# Designing a minibinder against phosphoribosylglycinamide formyltransferase 1

The target is phosphoribosylglycinamide formyltransferase 1 from a Pyrinomonadaceae bacterium.

Target sequence: MRIIKKPLLDAFAGRIINIHPALLPSFPGLNVQKKALEWGVKFSGCTVHFVDDTVDGGPIIVQAAVPVLDDDTPEKLAERILKEEWRIYTEAINLVLSGKYKIDGRRVIRTDG

Starting binder sequence: MSKSKEKIKKVAIVITSDVDEDGYVRVIFAALYEDGGTETYMVEVPDSEESEDKFMEILLNGTDIEKFRKNFKVKELNQ

The two are predicted to dock like this:
Amino acid sequence: MRIIKKPLLDAFAGRIINIHPALLPSFPGLNVQKKALEWGVKFSGCTVHFVDDTVDGGPIIVQAAVPVLDDDTPEKLAERILKEEWRIYTEAINLVLSGKYKIDGRRVIRTDG
Amino acid sequence: MSKSKEKIKKVAIVITSDVDEDGYVRVIFAALYEDGGTETYMVEVPDSEESEDKFMEILLNGTDIEKFRKNFKVKELNQ
Repeated sequence: MRIIKKPLLDAFAGRIINIHPALLPSFPGLNVQKKALEWGVKFSGCTVHFVDDTVDGGPIIVQAAVPVLDDDTPEKLAERILKEEWRIYTEAINLVLSGKYKIDGRRVIRTDG
Repeated sequence: MSKSKEKIKKVAIVITSDVDEDGYVRVIFAALYEDGGTETYMVEVPDSEESEDKFMEILLNGTDIEKFRKNFKVKELNQ
């Protein structure tokens, strides 16, 4: 949303993360589950990434893949993905708070194992 | 129980990309305290420029959980 403004980006550089219900770079933006089903992907998922001044473009911290089932609706797929979102956002928070990583270009590389 | 009296060492902010059914943006605020303790809160921010500006103002001016509680609905996310 529009809560991310330049003063916030400057004050919390490297500490703002977002979770998106797709395997970025695939399906950025809105209506992700409908787009994924219409495209016929067999795996979708969710992505946690750093927020910078671009839309959905910051370095990826962690992703979780979720199977797309033959009987999925957008709602069923979203619910299955949501379960993984809660798991991986926690992993990402712990990483950011620990500081045990480095950013090499677009790569987030964990430094303690 | 809140640890708002302890000094905060580091803060991570998680912004979800969805608005819930009631029109709120859910923002997860995670604090690491100087004593090594952590607390995680969900702050429900109405999807409006006024509410988003207020959230940002509070966050930039010391990140005090009680100020969030005065202005927004806050849920503690204890495991």

Every structure and effect described here is a model's prediction, untested by experiment.

## 1. Positions 11, 52, 53 and 55

What happens when the binder takes Val11 to Gly in its first strand, with Glu52 to Leu, Asp53 to Ser and Phe55 to Tyr in its first helix?

Prediction: The substitutions destabilize the complex. Neither design has a reliable placement on the target, so contacts cannot explain the difference. The starting design remains the incumbent, the best so far.

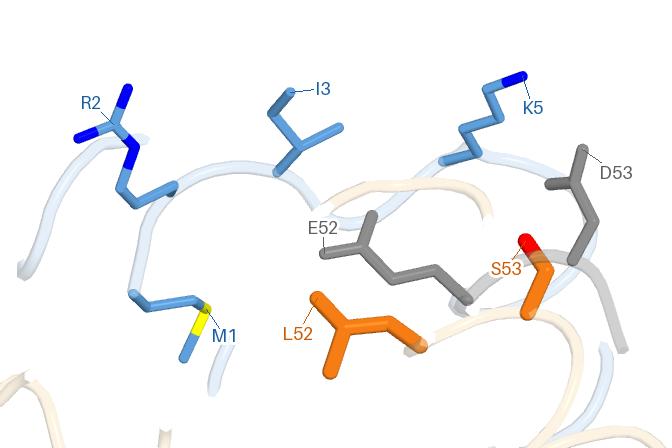
Glu52 to Leu and Asp53 to Ser near target Met1, Arg2, Ile3 and Lys5, with old side chains gray, new ones orange and target residues blue. Here and below, any dashes link polar atoms that lie close in one sampled model; the text counts only contacts that most of the models share.

## 2. Positions 18 and 56

What about Asp18 to Arg in a loop and Met56 to Glu in the first helix?

Prediction: The complex is stabilized, and this design becomes the incumbent. A credible pose appears, with Arg18 against the target's Pro21 and Glu56 against its Lys5 and Leu8. Both new side chains have carbon stems that can pack, though either substitution could be responsible.

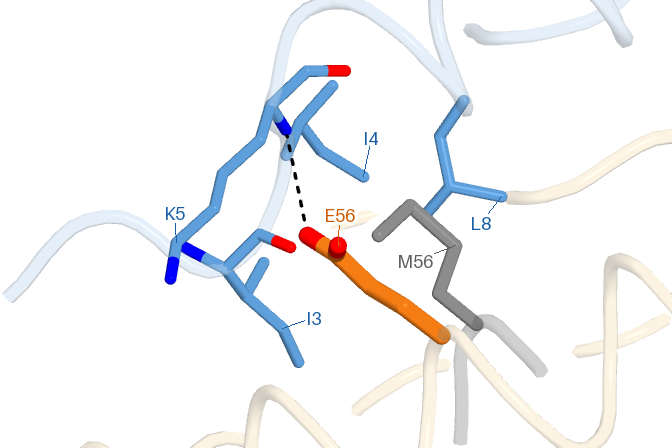
Met56 to Glu, with target Ile3, Ile4, Lys5 and Leu8.

## 3. Positions 56 and 59

How does the helix respond to Glu56 to Lys and Leu59 to Gln?

Prediction: The pair strongly destabilizes the complex, leaving no dependable pose. Lys56 would bring positive charge toward the target's Lys5, while polar Gln59 replaces a leucine resting on the target's Leu8 and Phe12. Either mismatch could matter.

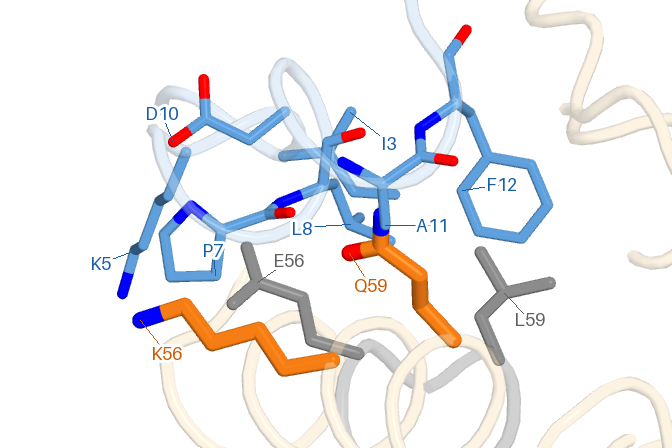
Leu59 to Gln and Glu56 to Lys, overlaid on the earlier pose, with target Lys5, Leu8 and Phe12.

## 4. Position 25

What does Val25 to Tyr do in the second strand?

Prediction: Stability is essentially unchanged, and the incumbent stays. The valine touches the target's Met1, whereas the tyrosine touches its Ile3, and binder Glu56 leaves target Lys5. The larger ring seems merely to trade contacts.

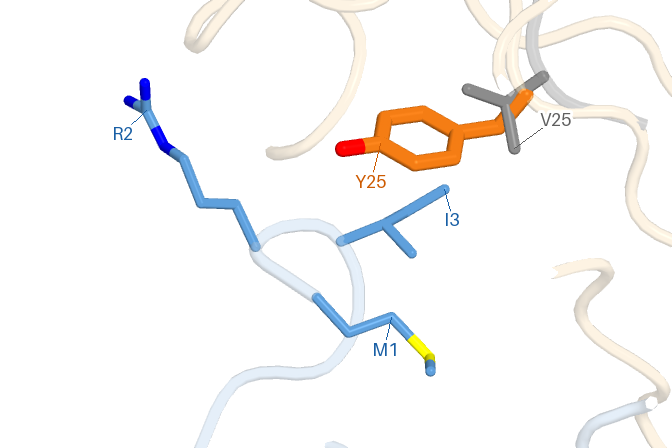
Val25 to Tyr, with target Met1, Arg2 and Ile3.

## 5. Positions 14 and 18

What follows from Val14 to Trp in the first strand, together with Arg18 to Gln?

Prediction: These substitutions destabilize the complex, and its pose becomes uncertain. Val14 sits against the target's Ile17 and Ile93, where tryptophan may be too bulky. Losing the arginine that rests on target Pro21 could also contribute.

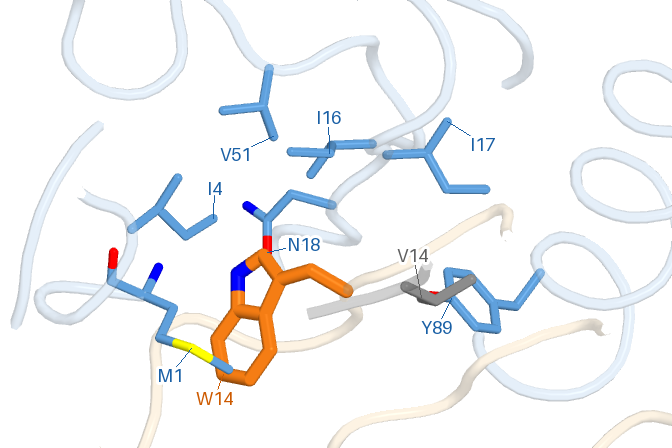
Val14 to Trp, with target Ile16, Ile17, Asn18 and Tyr89.

## 6. Position 59

What is the effect of Leu59 to Tyr alone?

Prediction: Tyrosine destabilizes the complex. The leucine's fit against the target's Leu8 and Phe12 gives way to an unresolved pose, suggesting that a rigid ring with a polar tip suits this hydrophobic patch poorly.

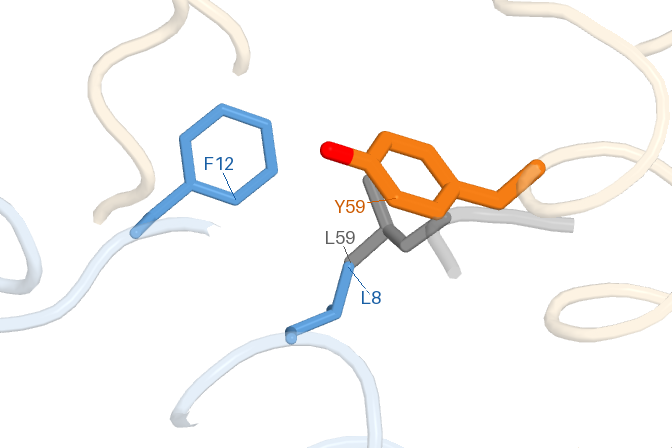
Leu59 to Tyr, with target Leu8 and Phe12.

## 7. Positions 12 and 16

How does the first strand fare with Ala12 to Val and Thr16 to Asp?

Prediction: Together they stabilize the complex and become part of the incumbent. Val12 keeps alanine's contacts with the target's Val96 and Leu97 and also reaches its Ile17. Asp16 touches target Ile19, as threonine does, but lies near the like-charged target Glu85. Binder Ile13 gains target Ile16, while binder Ser17 loses a hydrogen bond to target Asn18. Fuller hydrophobic packing plausibly outweighs the costs.

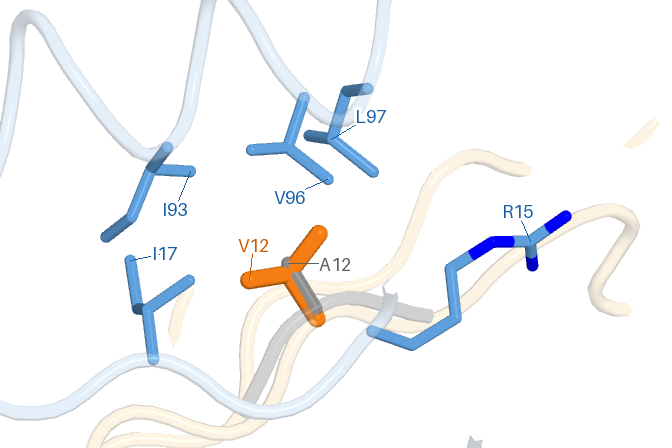
Ala12 to Val, with target Ile17, Val96 and Leu97.

## 8. Positions 12, 18, 52 and 59

What if Val12 to Met, Arg18 to Lys, Glu52 to Pro and Leu59 to Lys come together?

Prediction: The complex is severely destabilized, with no trustworthy pose. In the incumbent, Arg18 and Glu52 form salt bridges with the target's Glu85 and Arg2, respectively. Proline cannot keep the latter and may disturb the helix, Lys59 brings charge to a hydrophobic patch, and Met12 may crowd valine's site. No single cause can be isolated.

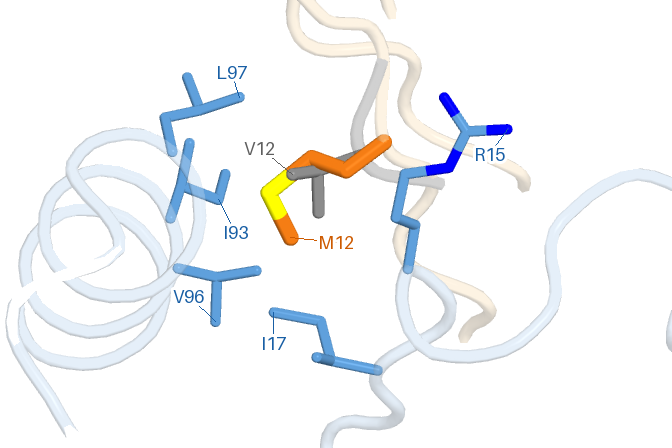
Val12 to Met, with target Ile17, Ile93, Val96 and Leu97.

## 9. Positions 11 and 32

What comes of Val11 to Thr and Leu32 to Tyr, in neighboring strands?

Prediction: The pair destabilizes the complex. Valine grazes the target's Arg15, and threonine grazes its Phe12 as well. Tyr32 meets target Leu97 more fully than leucine does, and binder Ile15 gains target Met1. These added contacts do not explain the loss.

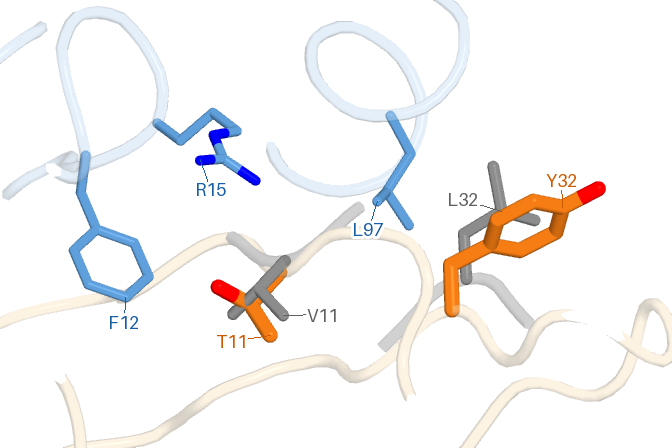
Val11 to Thr and Leu32 to Tyr, with target Phe12, Arg15 and Leu97.

## 10. Positions 11 and 46

And Val11 to Ile, with Pro46 to Lys in the third strand?

Prediction: Stability hardly moves, so neither is kept. Isoleucine, like valine, only brushes the target's Arg15, and Lys46 gives up proline's faint contact with target Arg2. Binder Val45 and Phe55 pick up target Ile3, with no evident net benefit.

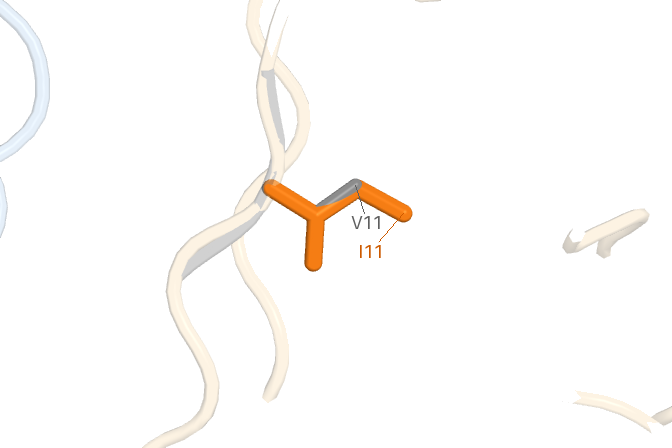
A close-up of Val11 to Ile, with no target residue near enough to be drawn.

## 11. Position 14

What does Val14 to Leu do by itself?

Prediction: Leucine stabilizes the complex and joins the incumbent. It retains the target's Ile17 and Ile93 and extends to its Ile19 and Tyr89, apparently filling hydrophobic space that valine leaves open. Elsewhere, binder Val45 gains target Met1, while binder Ile13 and Ala30 lose packing on target Ile16 and Ile93, respectively.

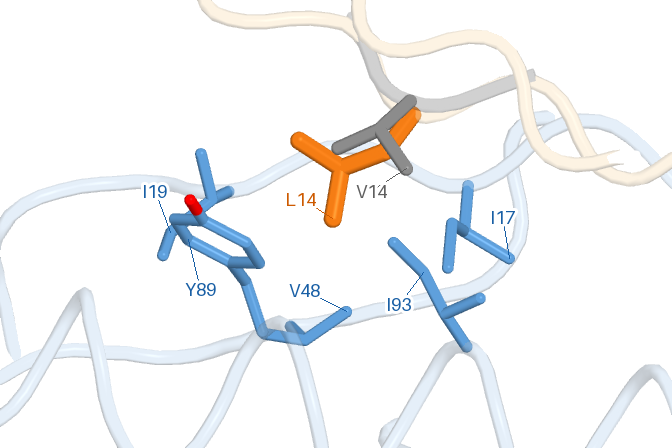
Val14 to Leu, with target Ile17, Ile19, Tyr89 and Ile93.

## 12. Positions 13 and 16

How do Ile13 to Lys and Asp16 to Phe affect the first strand?

Prediction: They sharply destabilize the complex, and the binder has no clear placement. Ile13 lies against the target's Phe12 and forms backbone hydrogen bonds with its Arg15 and Ile17, pairing the chains as in a sheet. Lysine may upset that arrangement, or Phe16 may crowd target Ile19 despite removing an unfavorable charge.

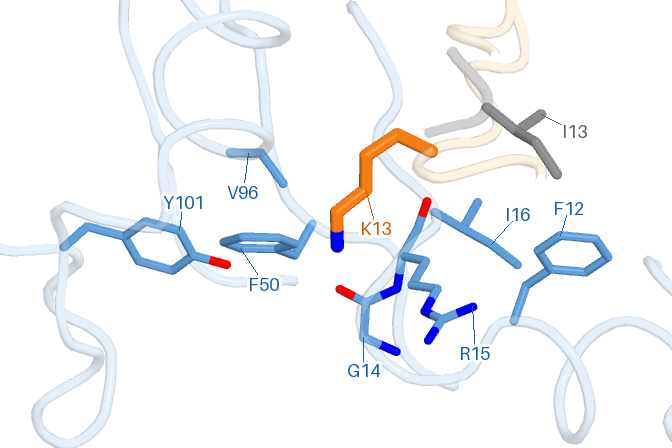
Ile13 to Lys, with target Phe12, Arg15 and Ile16.

## 13. Positions 30 and 59

What about Ala30 to Val in the second strand, with Leu59 to Arg?

Prediction: A large destabilization results, without a convincing pose. Arginine would put charge against the target's Leu8 and Phe12. Ala30 only skims target Ile93 and Leu97, but valine's extra bulk could still be part of the problem.

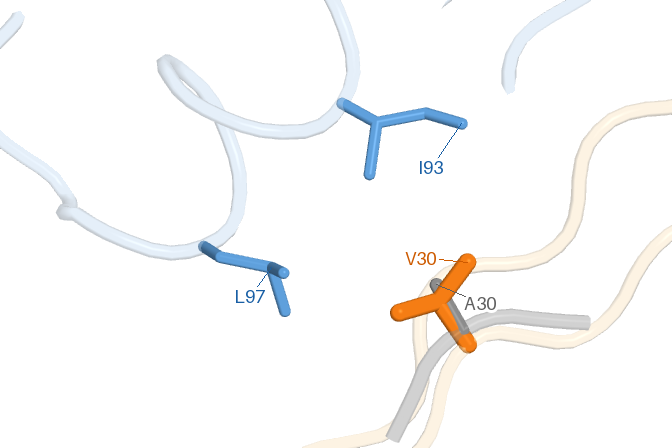
Ala30 to Val, with target Ile93 and Leu97.

## 14. Positions 11 and 56

What happens with Val11 to Leu and Glu56 to Val?

Prediction: The complex is destabilized. Leu11 trades a light touch on the target's Arg15 for packing on its Phe12, and Val56 keeps target Leu8. However, binder Leu14 loses target Ile19, binder Glu52 loses target Met1, and binder Val45 shifts from that methionine to target Ile3. Valine's poor fit in helices may underlie these shifts.

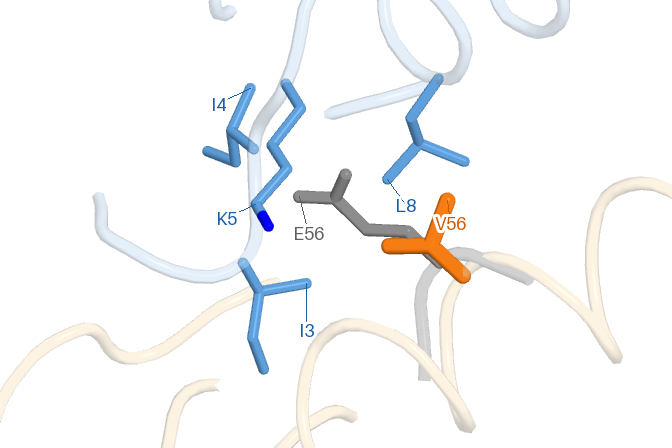
Glu56 to Val, with target Ile3, Lys5 and Leu8.

## 15. Positions 5, 56, 66 and 73

What is the result of Lys5 to Asp, Glu56 to Met, Glu66 to Ser and Lys73 to Ser?

Prediction: This set destabilizes the complex. Met56 adds the target's Lys5 to the existing contact with its Leu8, while binder Val45 loses target Met1. The other substituted positions, in loops and the second helix, have no lasting target contact before or after. The cause is unclear.

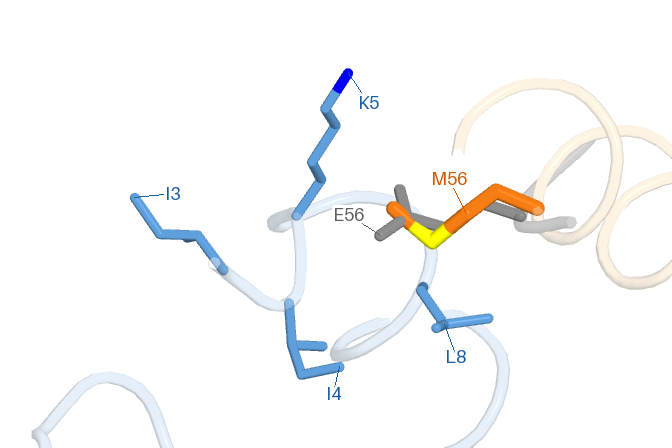
Glu56 to Met, with target Ile3, Lys5 and Leu8.

## 16. Positions 10 and 29

How do Lys10 to Glu in the first strand and Phe29 to Leu in the second fare?

Prediction: They stabilize the complex, giving a new incumbent. Lys10 sits beside the target's positive Arg15, and glutamate turns that repulsion into a salt bridge. This probably outweighs losing lysine's packing on target Leu97 and hydrogen bonds to the backbone of target Val96 and Leu97. Binder Val11 and Ile13 also gain target Phe12 and Ile16, respectively. Position 29 stays off the interface but could act through the fold.

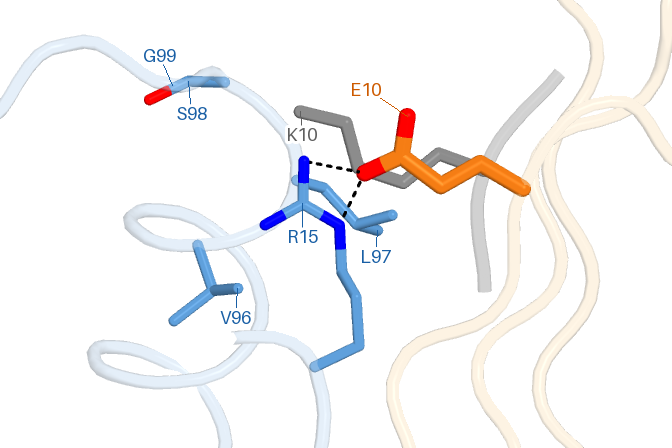
Lys10 to Glu, with target Arg15, Val96 and Leu97.

## 17. Positions 13 and 18

What do Ile13 to Val and Arg18 to Tyr bring?

Prediction: The complex is greatly destabilized. Val13 preserves the backbone pairing but no longer reaches the target's Phe12. Tyr18 keeps neither arginine's packing on target Pro21 nor its salt bridge to target Glu85. New contacts from binder Ile15 to target Met1 and binder Ser17 to target Asn18 apparently cannot compensate.

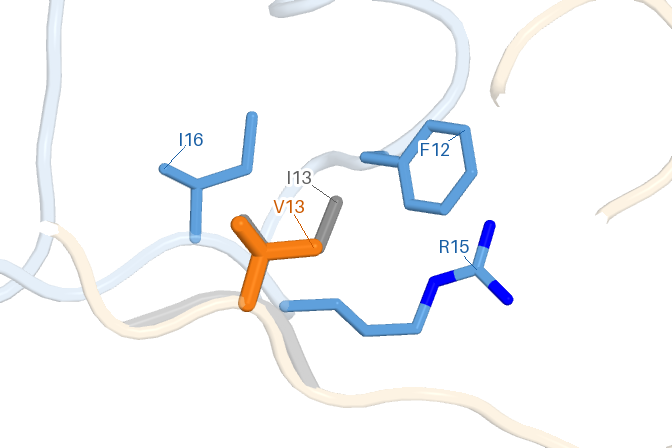
Ile13 to Val, with target Phe12, Arg15 and Ile16.

## 18. Positions 13 and 16

What if Ile13 to Val is paired with Asp16 to Ala?

Prediction: This pair destabilizes the complex. Val13 keeps its backbone bonds but loses the target's Phe12 and Ile16, and binder Val11 also leaves that phenylalanine. Ala16 removes the repulsion with target Glu85 yet only grazes target Asn18 and Ile19, to which binder Ser17 now hydrogen bonds. The loss is smaller than in design 17, hinting that Arg18 matters.

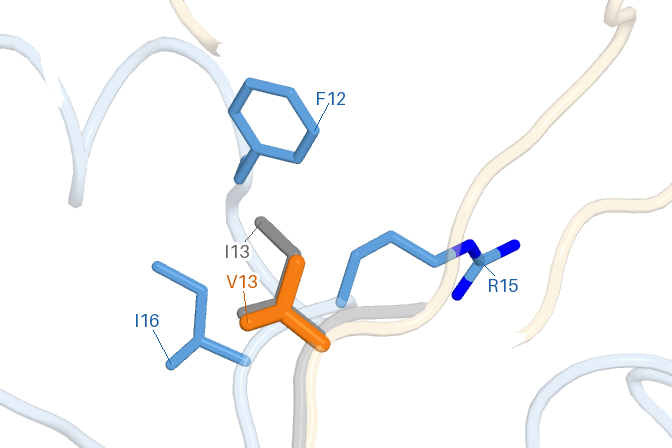
Ile13 to Val beside target Phe12, Arg15 and Ile16.

## 19. Positions 30, 40, 53 and 59

What follows from Ala30 to Gly, Thr40 to Met in the third strand, Asp53 to Ser and Leu59 to Met?

Prediction: The combination stabilizes the complex and replaces the incumbent. Met40 reaches the target's Thr90 and Ile93, where threonine makes no lasting contact. Met59 preserves packing on target Leu8 and Phe12, and Gly30, like alanine, skims target Ile93 and Leu97. Binder Ile28, Phe55 and Glu56 gain target Ile93, Leu8 and Pro7, respectively. The broader packing may offset losing Asp53's salt bridge to target Lys5 and Val11's contact with target Phe12, though credit cannot be divided.

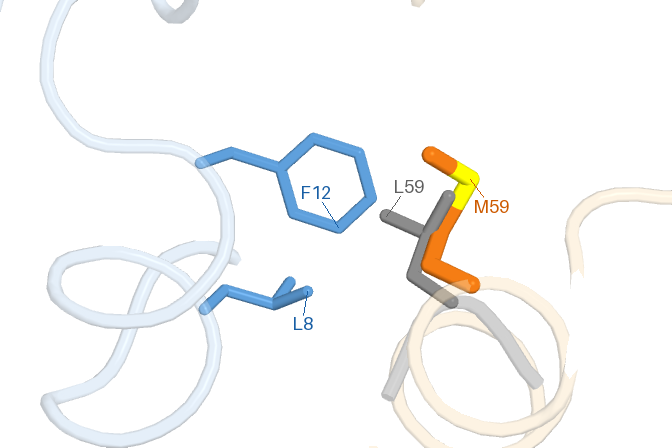
Leu59 to Met, with target Leu8 and Phe12.

## The resulting binder

Design 19 is the best overall, carrying the substitutions of designs 2, 7, 11, 16 and 19. Its modelled interface is confident, and its complex is predicted to be far more stable than the starting one.

Final sequence: MSKSKEKIKEVVILIDSRVDEDGYVRVILGALYEDGGTEMYMVEVPDSEESESKFEEIMLNGTDIEKFRKNFKVKELNQ

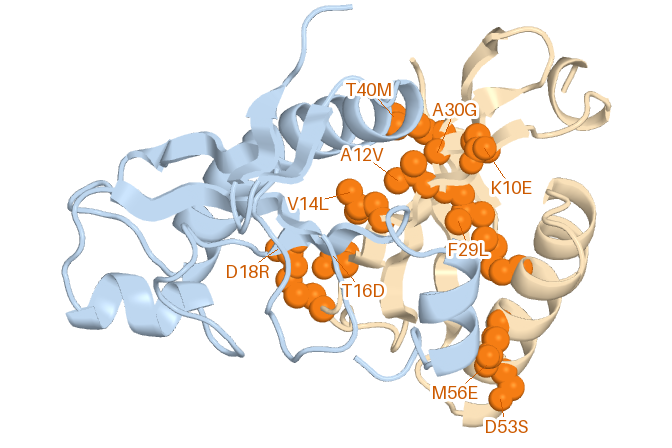
The final complex, with the target pale blue, the binder pale orange and side chains that differ from the start as orange spheres.

## What the target wants

The predictions favor a binder strand whose backbone, at positions 13 and 15, pairs with the target's Arg15, Ile17 and Ile19. Its side chains should be medium-sized and aliphatic: Val12 and Leu14 for the surface formed by target Ile17, Ile19, Tyr89, Ile93, Val96 and Leu97, and Ile13 for target Phe12. Binder Ile28, Leu32 and Met40 extend this hydrophobic cover.

The binder's helix covers target Ile3, Pro7, Leu8 and Phe12 through Phe55, Glu56, Met59 and Leu60, with leucine or methionine favored at 59. Around the rim, the models favor complementary charges: binder Glu10 for target Arg15, binder Arg18 for target Glu85, and binder Asp47 for target Arg2.

The predictions argue against tyrosine at 59 and, less directly because the substitutions come in groups, against polar or charged residues there, tryptophan at 14, and replacing Ile13, Arg18 or Glu56. Extra contacts alone do not ensure a more stable predicted complex.